The target is a phage head closure protein from Bacillota.

Target sequence: MIQNLKHESYNDGILKYGNIKSKYTEGRRKIGEEFIPKGQLFYTEMSSRDTDILQASSMGYVIDLKLKVPYRPNISSKDKVQINDNIYDIKKFDSAKKKEIYLYLQKVGV

Starting nanobody (VHH), numbered sequentially along the chain: QVQLQESGGGLVQAGGSLRLSCAASGSVLSGNEVGWYRQAPGKQREFVAISDDDLIQYAGSVKGRFTISRDNAKNTVYLQMNSLEPEDTAVYYCNVLYDGKFYWGQGTQVTVSA

This is the structural model for those sequences.
Amino acid sequence: MIQNLKHESYNDGILKYGNIKSKYTEGRRKIGEEFIPKGQLFYTEMSSRDTDILQASSMGYVIDLKLKVPYRPNISSKDKVQINDNIYDIKKFDSAKKKEIYLYLQKVGV
Amino acid sequence: QVQLQESGGGLVQAGGSLRLSCAASGSVLSGNEVGWYRQAPGKQREFVAISDDDLIQYAGSVKGRFTISRDNAKNTVYLQMNSLEPEDTAVYYCNVLYDGKFYWGQGTQVTVSA
């Protein structure tokens, strides 16, 4: 049986995207954080262009990873990205005609 | 309560085919991301296929050989595995992302002999 759905393959790794929720005691003291996934995607790792680097520098951040993923309507620039045990902020979110999303990620500080 | 049950694993010769099934309790698959993963002895669990209503992705190592599909009436997702290689030997797991949590089946063993 031949599959009729269009599908894309992204071969460089997998990411999770979602939110961070703080954990509190009954006295409202923060005791930790938990990553709550909204979804997972395979990705392609991309090289940064000169214009990407200039824009990041002017905005005061660095690009630790530039990734391409399939378009998903529920992913947002406010989401966090988890790859392995590392959490990343989405510093720039570029949706190319609702086919693909380019994510410009900076690792959350150590 | 989300329950997933994999089946269809077994021993097969290289070049052969198997069809794995993942049956879910209730309607938890429709509208939600489902996936197939595998874990070979001594290796990390790796992604095989992801599916939702609009998108299917495959790991590069299985693209063109494996096909994920769904039967909404049976609350079941399938993994058709063709042209099997010994490197496909692993325990295969399905999962669903439901209400912010991943739920996993117990896995089914696939063994591909040379």
């Amino acid at each position: 049986m031949i599959q009729n759905l269009k599908h894309e393959s992204y071969n460089d790794g997998i990411l999770k995207y979602g939110n961070i929720k703080s954990k509190y005691t009954e006295g409202r003291r923060k005791i930790g954080e938990e990553f709550i996934p909204k979804g997972q995607l395979f990705y392609t790792e991309m090289s940064s262009r000169d214009t990407d680097i200039l824009q990041a520098s002017s905005m005061g951040y660095v690009i630790d990873l530039k990734l391409k993923v399939p378009y998903r309507p529920n992913i947002s620039s406010k989401d966090k990205v988890q790859i392995n045990d590392n959490i990343y902020d989405i510093k720039k979110f570029d949706s190319a005609k609702k086919k693909e999303i380019y994510l410009y990620l900076q690792k959350v500080g150590v | 309560q989300v329950q997933l049950q994999e089946s269809g694993g077994g021993l097969v010769q290289a070049g052969g085919s198997l069809r794995l099934s993942c049956a879910a309790s209730g309607s938890v698959l429709s509208g939600n991301e489902v996936g197939w993963y595998r874990q070979a002895p001594g290796k990390q669990r790796e992604f095989v296929a992801i599916s939702d209503d609009d998108l299917i992705q495959y790991a590069g190592s299985v693209k063109g050989r494996f096909t994920i599909s769904r039967d909404n009436a049976k609350n079941t997702v399938y993994l058709q595995m063709n042209s099997l290689e010994p490197e496909d030997t692993a325990v295969y797991y399905c999962n669903v992302l439901y209400d912010g949590k991943f739920y996993w089946g117990q896995g089914t063993q696939v063994t591909v002999s040379a």

Every structure and binding outcome here comes from prediction, and none has been measured.

What does Asp52→Glu do in the binder's CDR2? The swap is predicted to be deleterious. It keeps the negative charge and lengthens the side chain, but neither design can be placed reliably on the target, so no contact explains the loss. The starting design remains the template, the best so far, on which each variant is built and against which it is judged.

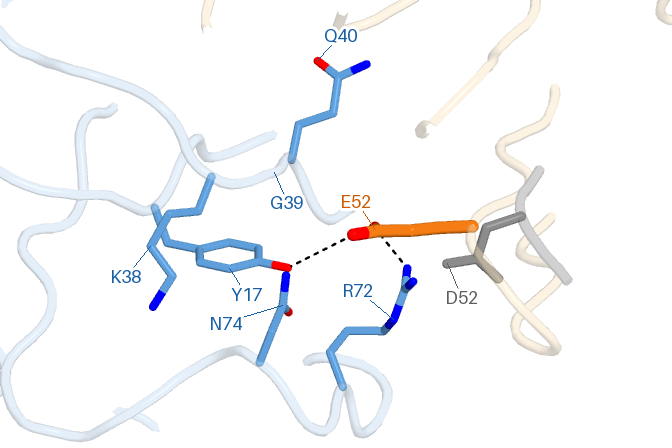
Asp52→Glu near target Tyr17, Gln40 and Arg72, with the old side chain in gray, the new one in orange and target residues in blue. Here and below, any dashes link polar atoms that lie close in one sampled model; some don't hold up in repeat predictions, and the text doesn't count them.

How does a variant fare with Ala59→Pro in CDR2 and Gly100→Asn in CDR3? The pair is predicted to be neutral and is not kept. Both swaps tend to restrict the backbone, but the binder's position stays uncertain, and their separate effects are unknown.

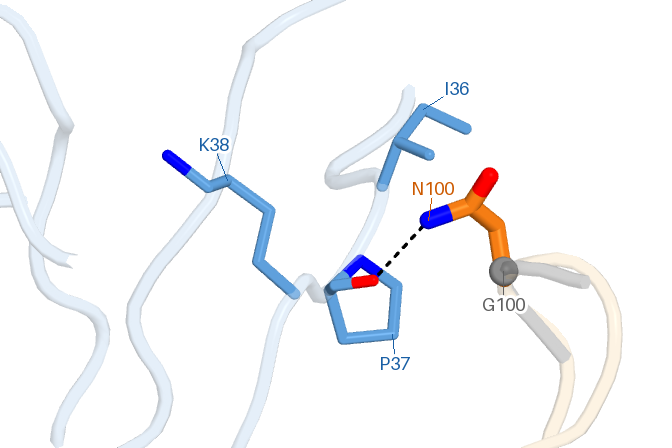
Gly100→Asn with target Ile36, Pro37 and Lys38.

What about Gly100→Phe alone? This is predicted to be damaging. An aromatic ring adds bulk where CDR3 had a flexible glycine, though without a dependable model of the complex the cause is unclear.

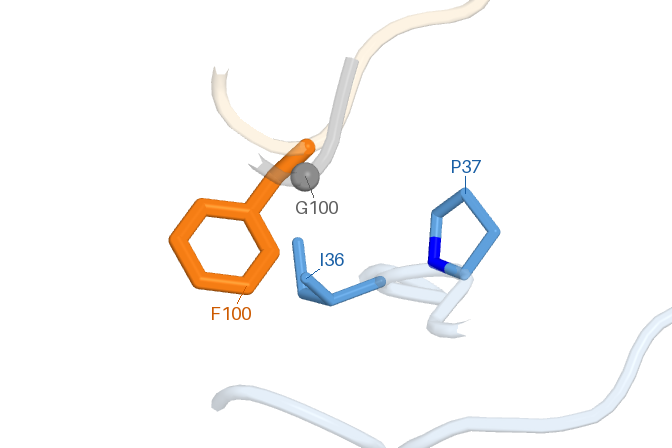
Gly100→Phe with target Ile36 and Pro37.

What happens when Asp52→Tyr in CDR2 accompanies Phe102→Gln in CDR3? The combination is predicted to be deleterious. One loop gains a ring and the other loses one. The binder still has no settled placement, and neither swap can be blamed individually.

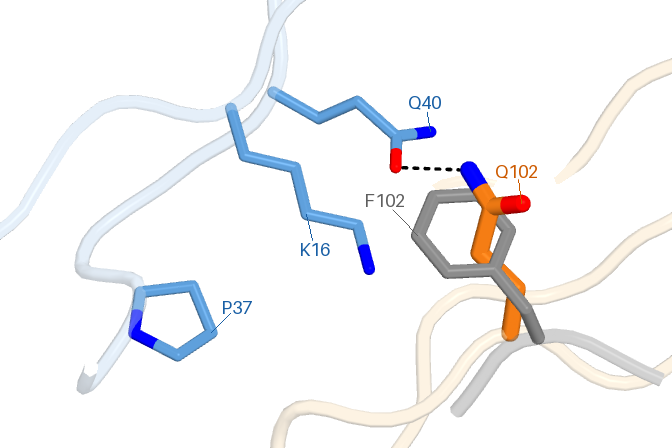
Phe102→Gln with target Lys16, Pro37 and Gln40.

What is the effect of Ala59→Phe in CDR2? It is predicted to be beneficial, and the variant becomes the template. The binder now takes up a defined position, with Phe59 lying against target Asn11, Asp12, Gly13 and Phe42. Glycine leaves the target's strand exposed to a flat ring, and Phe42 offers a nonpolar neighbor. Covering this patch, which alanine is too small to do, plausibly anchors the binder.

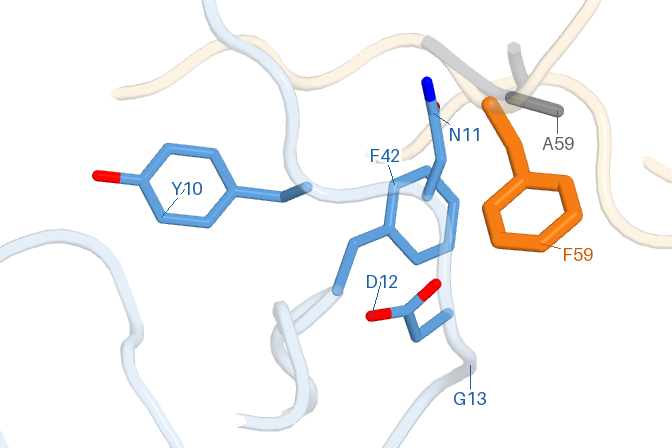
Ala59→Phe with target Asn11, Asp12, Gly13 and Phe42.

How does the new template respond to Leu55→Met in CDR2 with Gly100→Tyr in CDR3? Together they are predicted to be damaging. Leu55 rests against target Pro70 and Arg72, whereas methionine keeps only Arg72. Gly100 just grazes target Ile36 and Pro37, and tyrosine settles against Ile36 alone. Elsewhere, binder Lys63 loses its hydrogen bonds to target Asn11 and the Glu8 backbone. Branched leucine may fit the proline better, or the tyrosine may shift the binder, but this variant cannot tell the two apart.

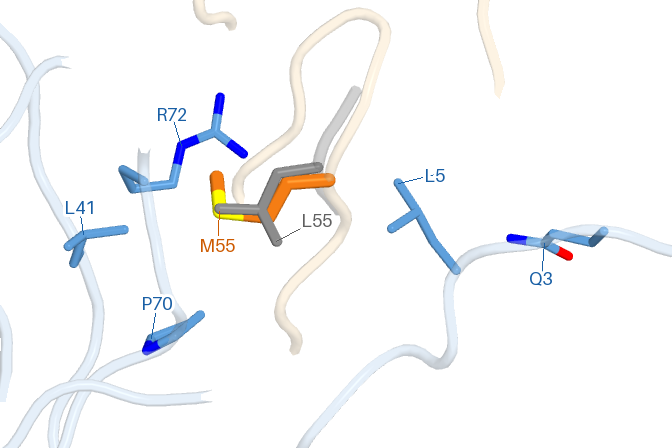
Leu55→Met with target Leu41, Pro70 and Arg72.

What follows from Phe59→Ser? The swap is predicted to be deleterious. Of the patch the ring covered, serine retains only a faint contact with target Asn11, and binder Lys63 again loses its bonds to target Glu8 and Asn11. A new salt bridge from binder Glu33 to target Arg72 does not make up the difference. The result supports the idea that position 59 needs a broad side chain.

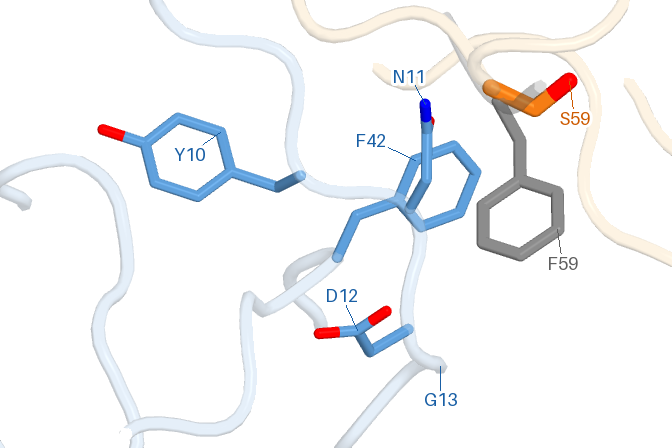
Phe59→Ser with target Asn11, Asp12, Gly13 and Phe42.

What does Glu33→Asn do in CDR1? It is predicted to be advantageous and is carried forward. Glu33 lies against target Gly39 and Gln40, hydrogen bonding to both the side chain and the backbone of Gln40. The shorter, uncharged asparagine still touches Gln40 and keeps the side-chain bond, but gives up the rest, so the local contacts do not explain the gain. It may instead let the binder seat differently: framework Phe47 now meets target Gly13, and binder Asp54 forms a salt bridge with target Arg72, although binder Lys63 loses its bond to target Asn11.

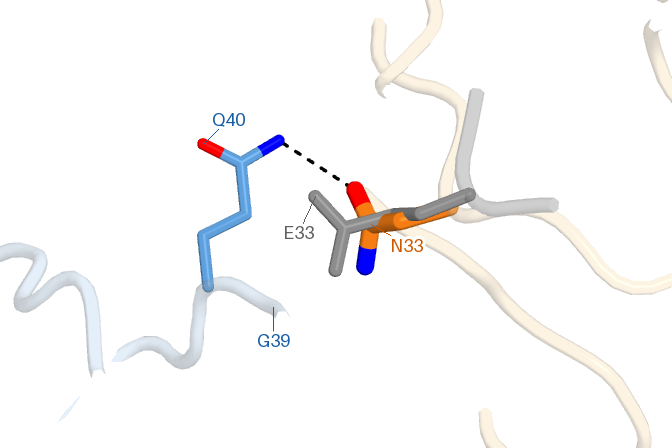
Glu33→Asn with target Gly39 and Gln40.

How do Asp54→Tyr in CDR2 and Gly100→Tyr in CDR3 fare together? This variant is predicted to be damaging. Tyr54 trades the salt bridge for uncharged contact with target Arg72 and Pro73, while Tyr100 again leans on target Ile36. Binder Leu55 gains target Leu41, but binder Phe59 slips off target Asp12 and Gly13. Losing the charge pair could be costly, yet every variant with a ring at 100 has done poorly, so either swap may be responsible.

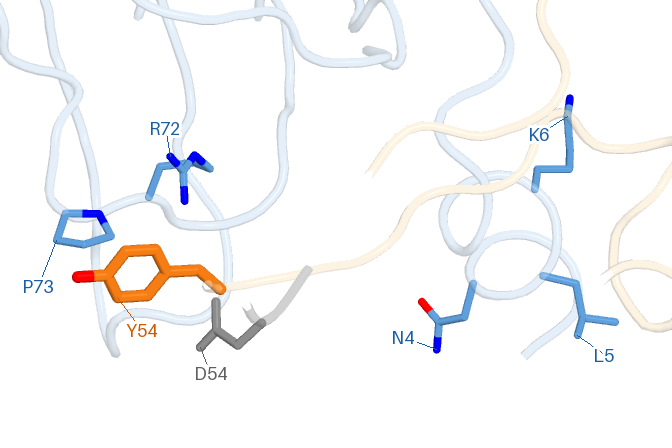
Asp54→Tyr with target Lys6, Arg72 and Pro73.

What comes of Asp52→Trp in CDR2? The swap is predicted to be beneficial and joins the template. Asp52 makes a salt bridge with target Arg72, whereas tryptophan spreads across target Tyr17, Gly39, Leu41, Arg72 and Asn74. Its large ring system suits both the nonpolar side chains and the flat, charged end of arginine. Binder Asp53 takes up a salt bridge with Arg72, binder Asn33 gains a bond to the target's Gln40 backbone, and framework Tyr37 reaches target Ile14.

Filling this site while a neighbor supplies the charge probably accounts for the gain. The earlier Tyr52 is no fair test of a ring here, because it came with Phe102→Gln and on a different template.

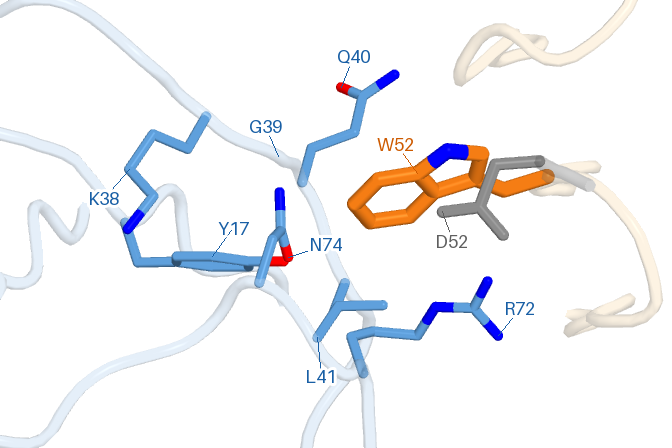
Asp52→Trp with target Tyr17, Gly39, Leu41, Arg72 and Asn74.

What is the result of Asn33→His in CDR1 with Phe102→Thr in CDR3? The pair is predicted to be severely deleterious, and the binder can no longer be placed with any confidence. In the template, Asn33 hydrogen bonds to the side chain and backbone of target Gln40, and Phe102 covers target Lys16, Pro37 and Gln40. Histidine may be too bulky for the first role and threonine too small for the second. Both act around Gln40, but their shares of the damage are unknown.

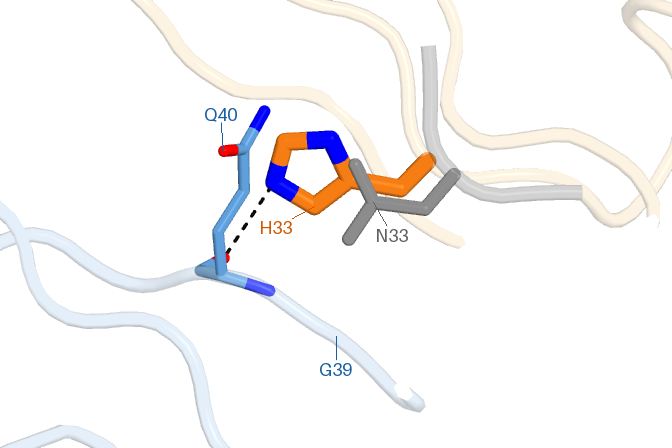
Asn33→His with target Gly39 and Gln40.

What does Gly31→Asp do in CDR1? It is predicted to be tolerated, with no real change, and the template keeps its glycine. Neither residue makes lasting contact with the target, so the added charge appears to have nothing to act on.

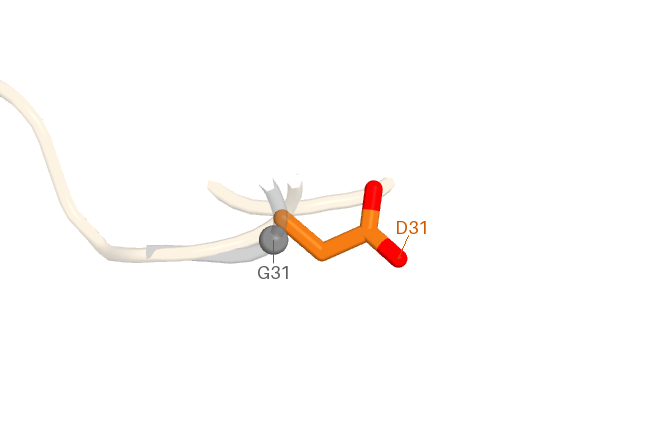
Gly31→Asp, with no target residue close enough to be drawn.

How does Phe59→Tyr compare with the template? The prediction is that it is neutral, and Phe59 stays. Tyrosine remains against target Asn11 and Phe42 and adds a hydrogen bond to the Asn11 backbone, but loses contact with Asp12 and Gly13. These changes seem to cancel. Taken with the serine result, this suggests that the ring matters more than a hydroxyl.

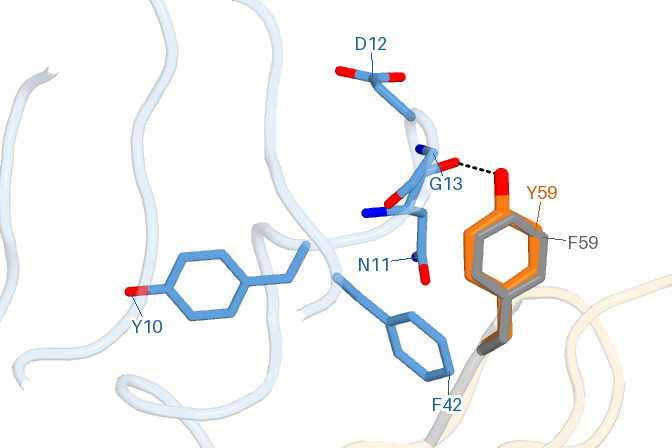
Phe59→Tyr with target Asn11, Asp12, Gly13 and Phe42.

What about Leu97→Thr in CDR3? This swap is predicted to be damaging. Both side chains lie along target Pro37, Lys38 and Gly39, so the identity of their partners does not explain it. Elsewhere, binder Asn33 gains target Gly39 and binder Phe102 loses target Gln40. The smaller, more polar threonine may cover the strand less well and give Phe102 less support.

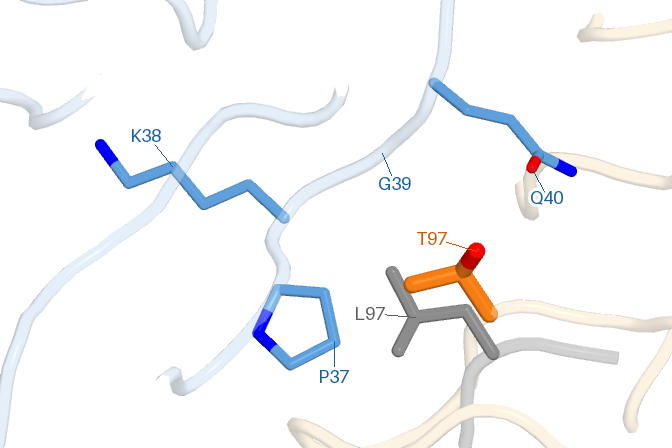
Leu97→Thr with target Pro37, Lys38, Gly39 and Gln40.

What is the effect of Ile50→Val in CDR2? It is predicted to be deleterious. Isoleucine sits against target Gln40, Leu41 and Phe42, while valine, one carbon smaller, only brushes Gln40. Binder Phe59 also comes away from target Asn11, Asp12 and Gly13. The fit here appears close enough that a small gap disturbs the neighboring ring as well.

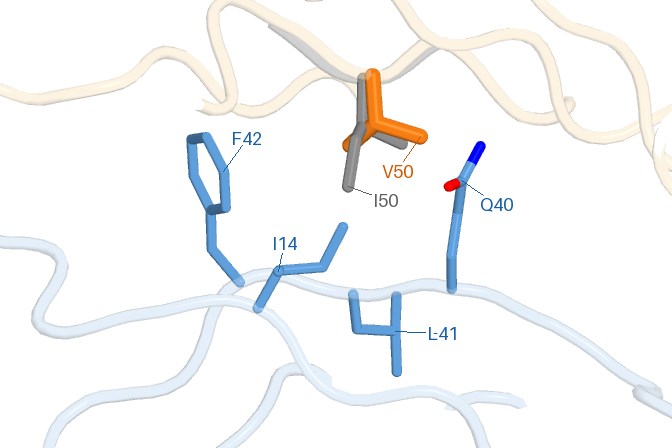
Ile50→Val with target Gln40, Leu41 and Phe42.

How does a variant fare with Gly31→Asp and Gly35→Thr, both in CDR1? The pair is predicted to be advantageous, and both swaps are kept. Asp31 still has no stable target partner. Gly35 scarcely reaches target Gln40, but threonine hydrogen bonds to it. Binder Asn33 gives up its side-chain bond and close contact with Gln40 while keeping the backbone bond, and binder Tyr37 leaves target Ile14. Since Gly31→Asp alone was neutral on this same template, Thr35 is the likely source of the gain, probably because its short hydroxyl side chain is well placed for the glutamine's amide.

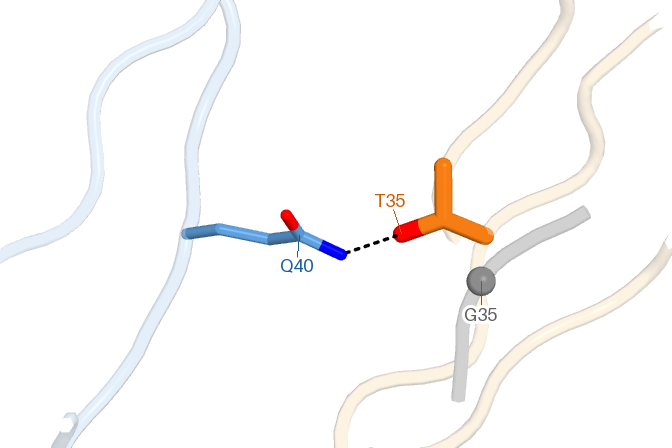
Gly35→Thr with target Gln40.

This variant is the best overall, carrying Gly31→Asp, Glu33→Asn, Gly35→Thr, Asp52→Trp and Ala59→Phe. It is predicted to bind far better than the starting design, though its modelled interface is only moderately certain.

Final sequence: QVQLQESGGGLVQAGGSLRLSCAASGSVLSDNNVTWYRQAPGKQREFVAISWDDLIQYFGSVKGRFTISRDNAKNTVYLQMNSLEPEDTAVYYCNVLYDGKFYWGQGTQVTVSA

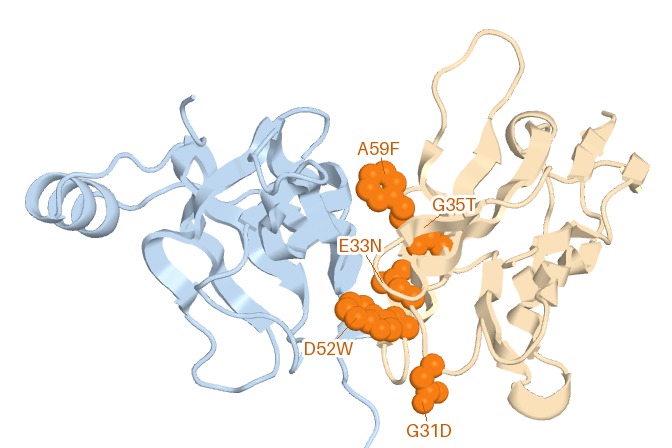
The whole final complex, with the target in pale blue, the binder in pale orange and side chains that differ from the start as orange spheres.

For this target, the predictions favor a binder that covers the strand from Pro37 to Phe42 and sets an aromatic ring on the patches beside it. At binder position 59, phenylalanine or tyrosine suits target Asn11 and Phe42. At 52, tryptophan suits the site formed by target Tyr17, Gly39, Leu41, Arg72 and Asn74. Nonpolar side chains of sufficient size are preferred along the strand, with Ile50 against target Leu41 and Phe42, and Leu97 against target Pro37 to Gly39.

Target Gln40 is best served by uncharged polar partners: binder Asn33 for its backbone, and Thr35 and framework Tyr37 for its side chain. Binder Asp54 pairs with target Arg72, Leu55 meets target Pro70, and Phe102 covers target Lys16, Pro37 and Gln40. These three look worth keeping, although each was changed only alongside another swap. Binder Phe47, Gln57, Gly60 and Lys63 also contact the target but are untested, and position 31 seems to matter little.

The predictions argue against shrinking the side chains at binder positions 50, 59 or 97, against glutamate at 33 or, on the starting design, at 52, and against an aromatic ring at 100.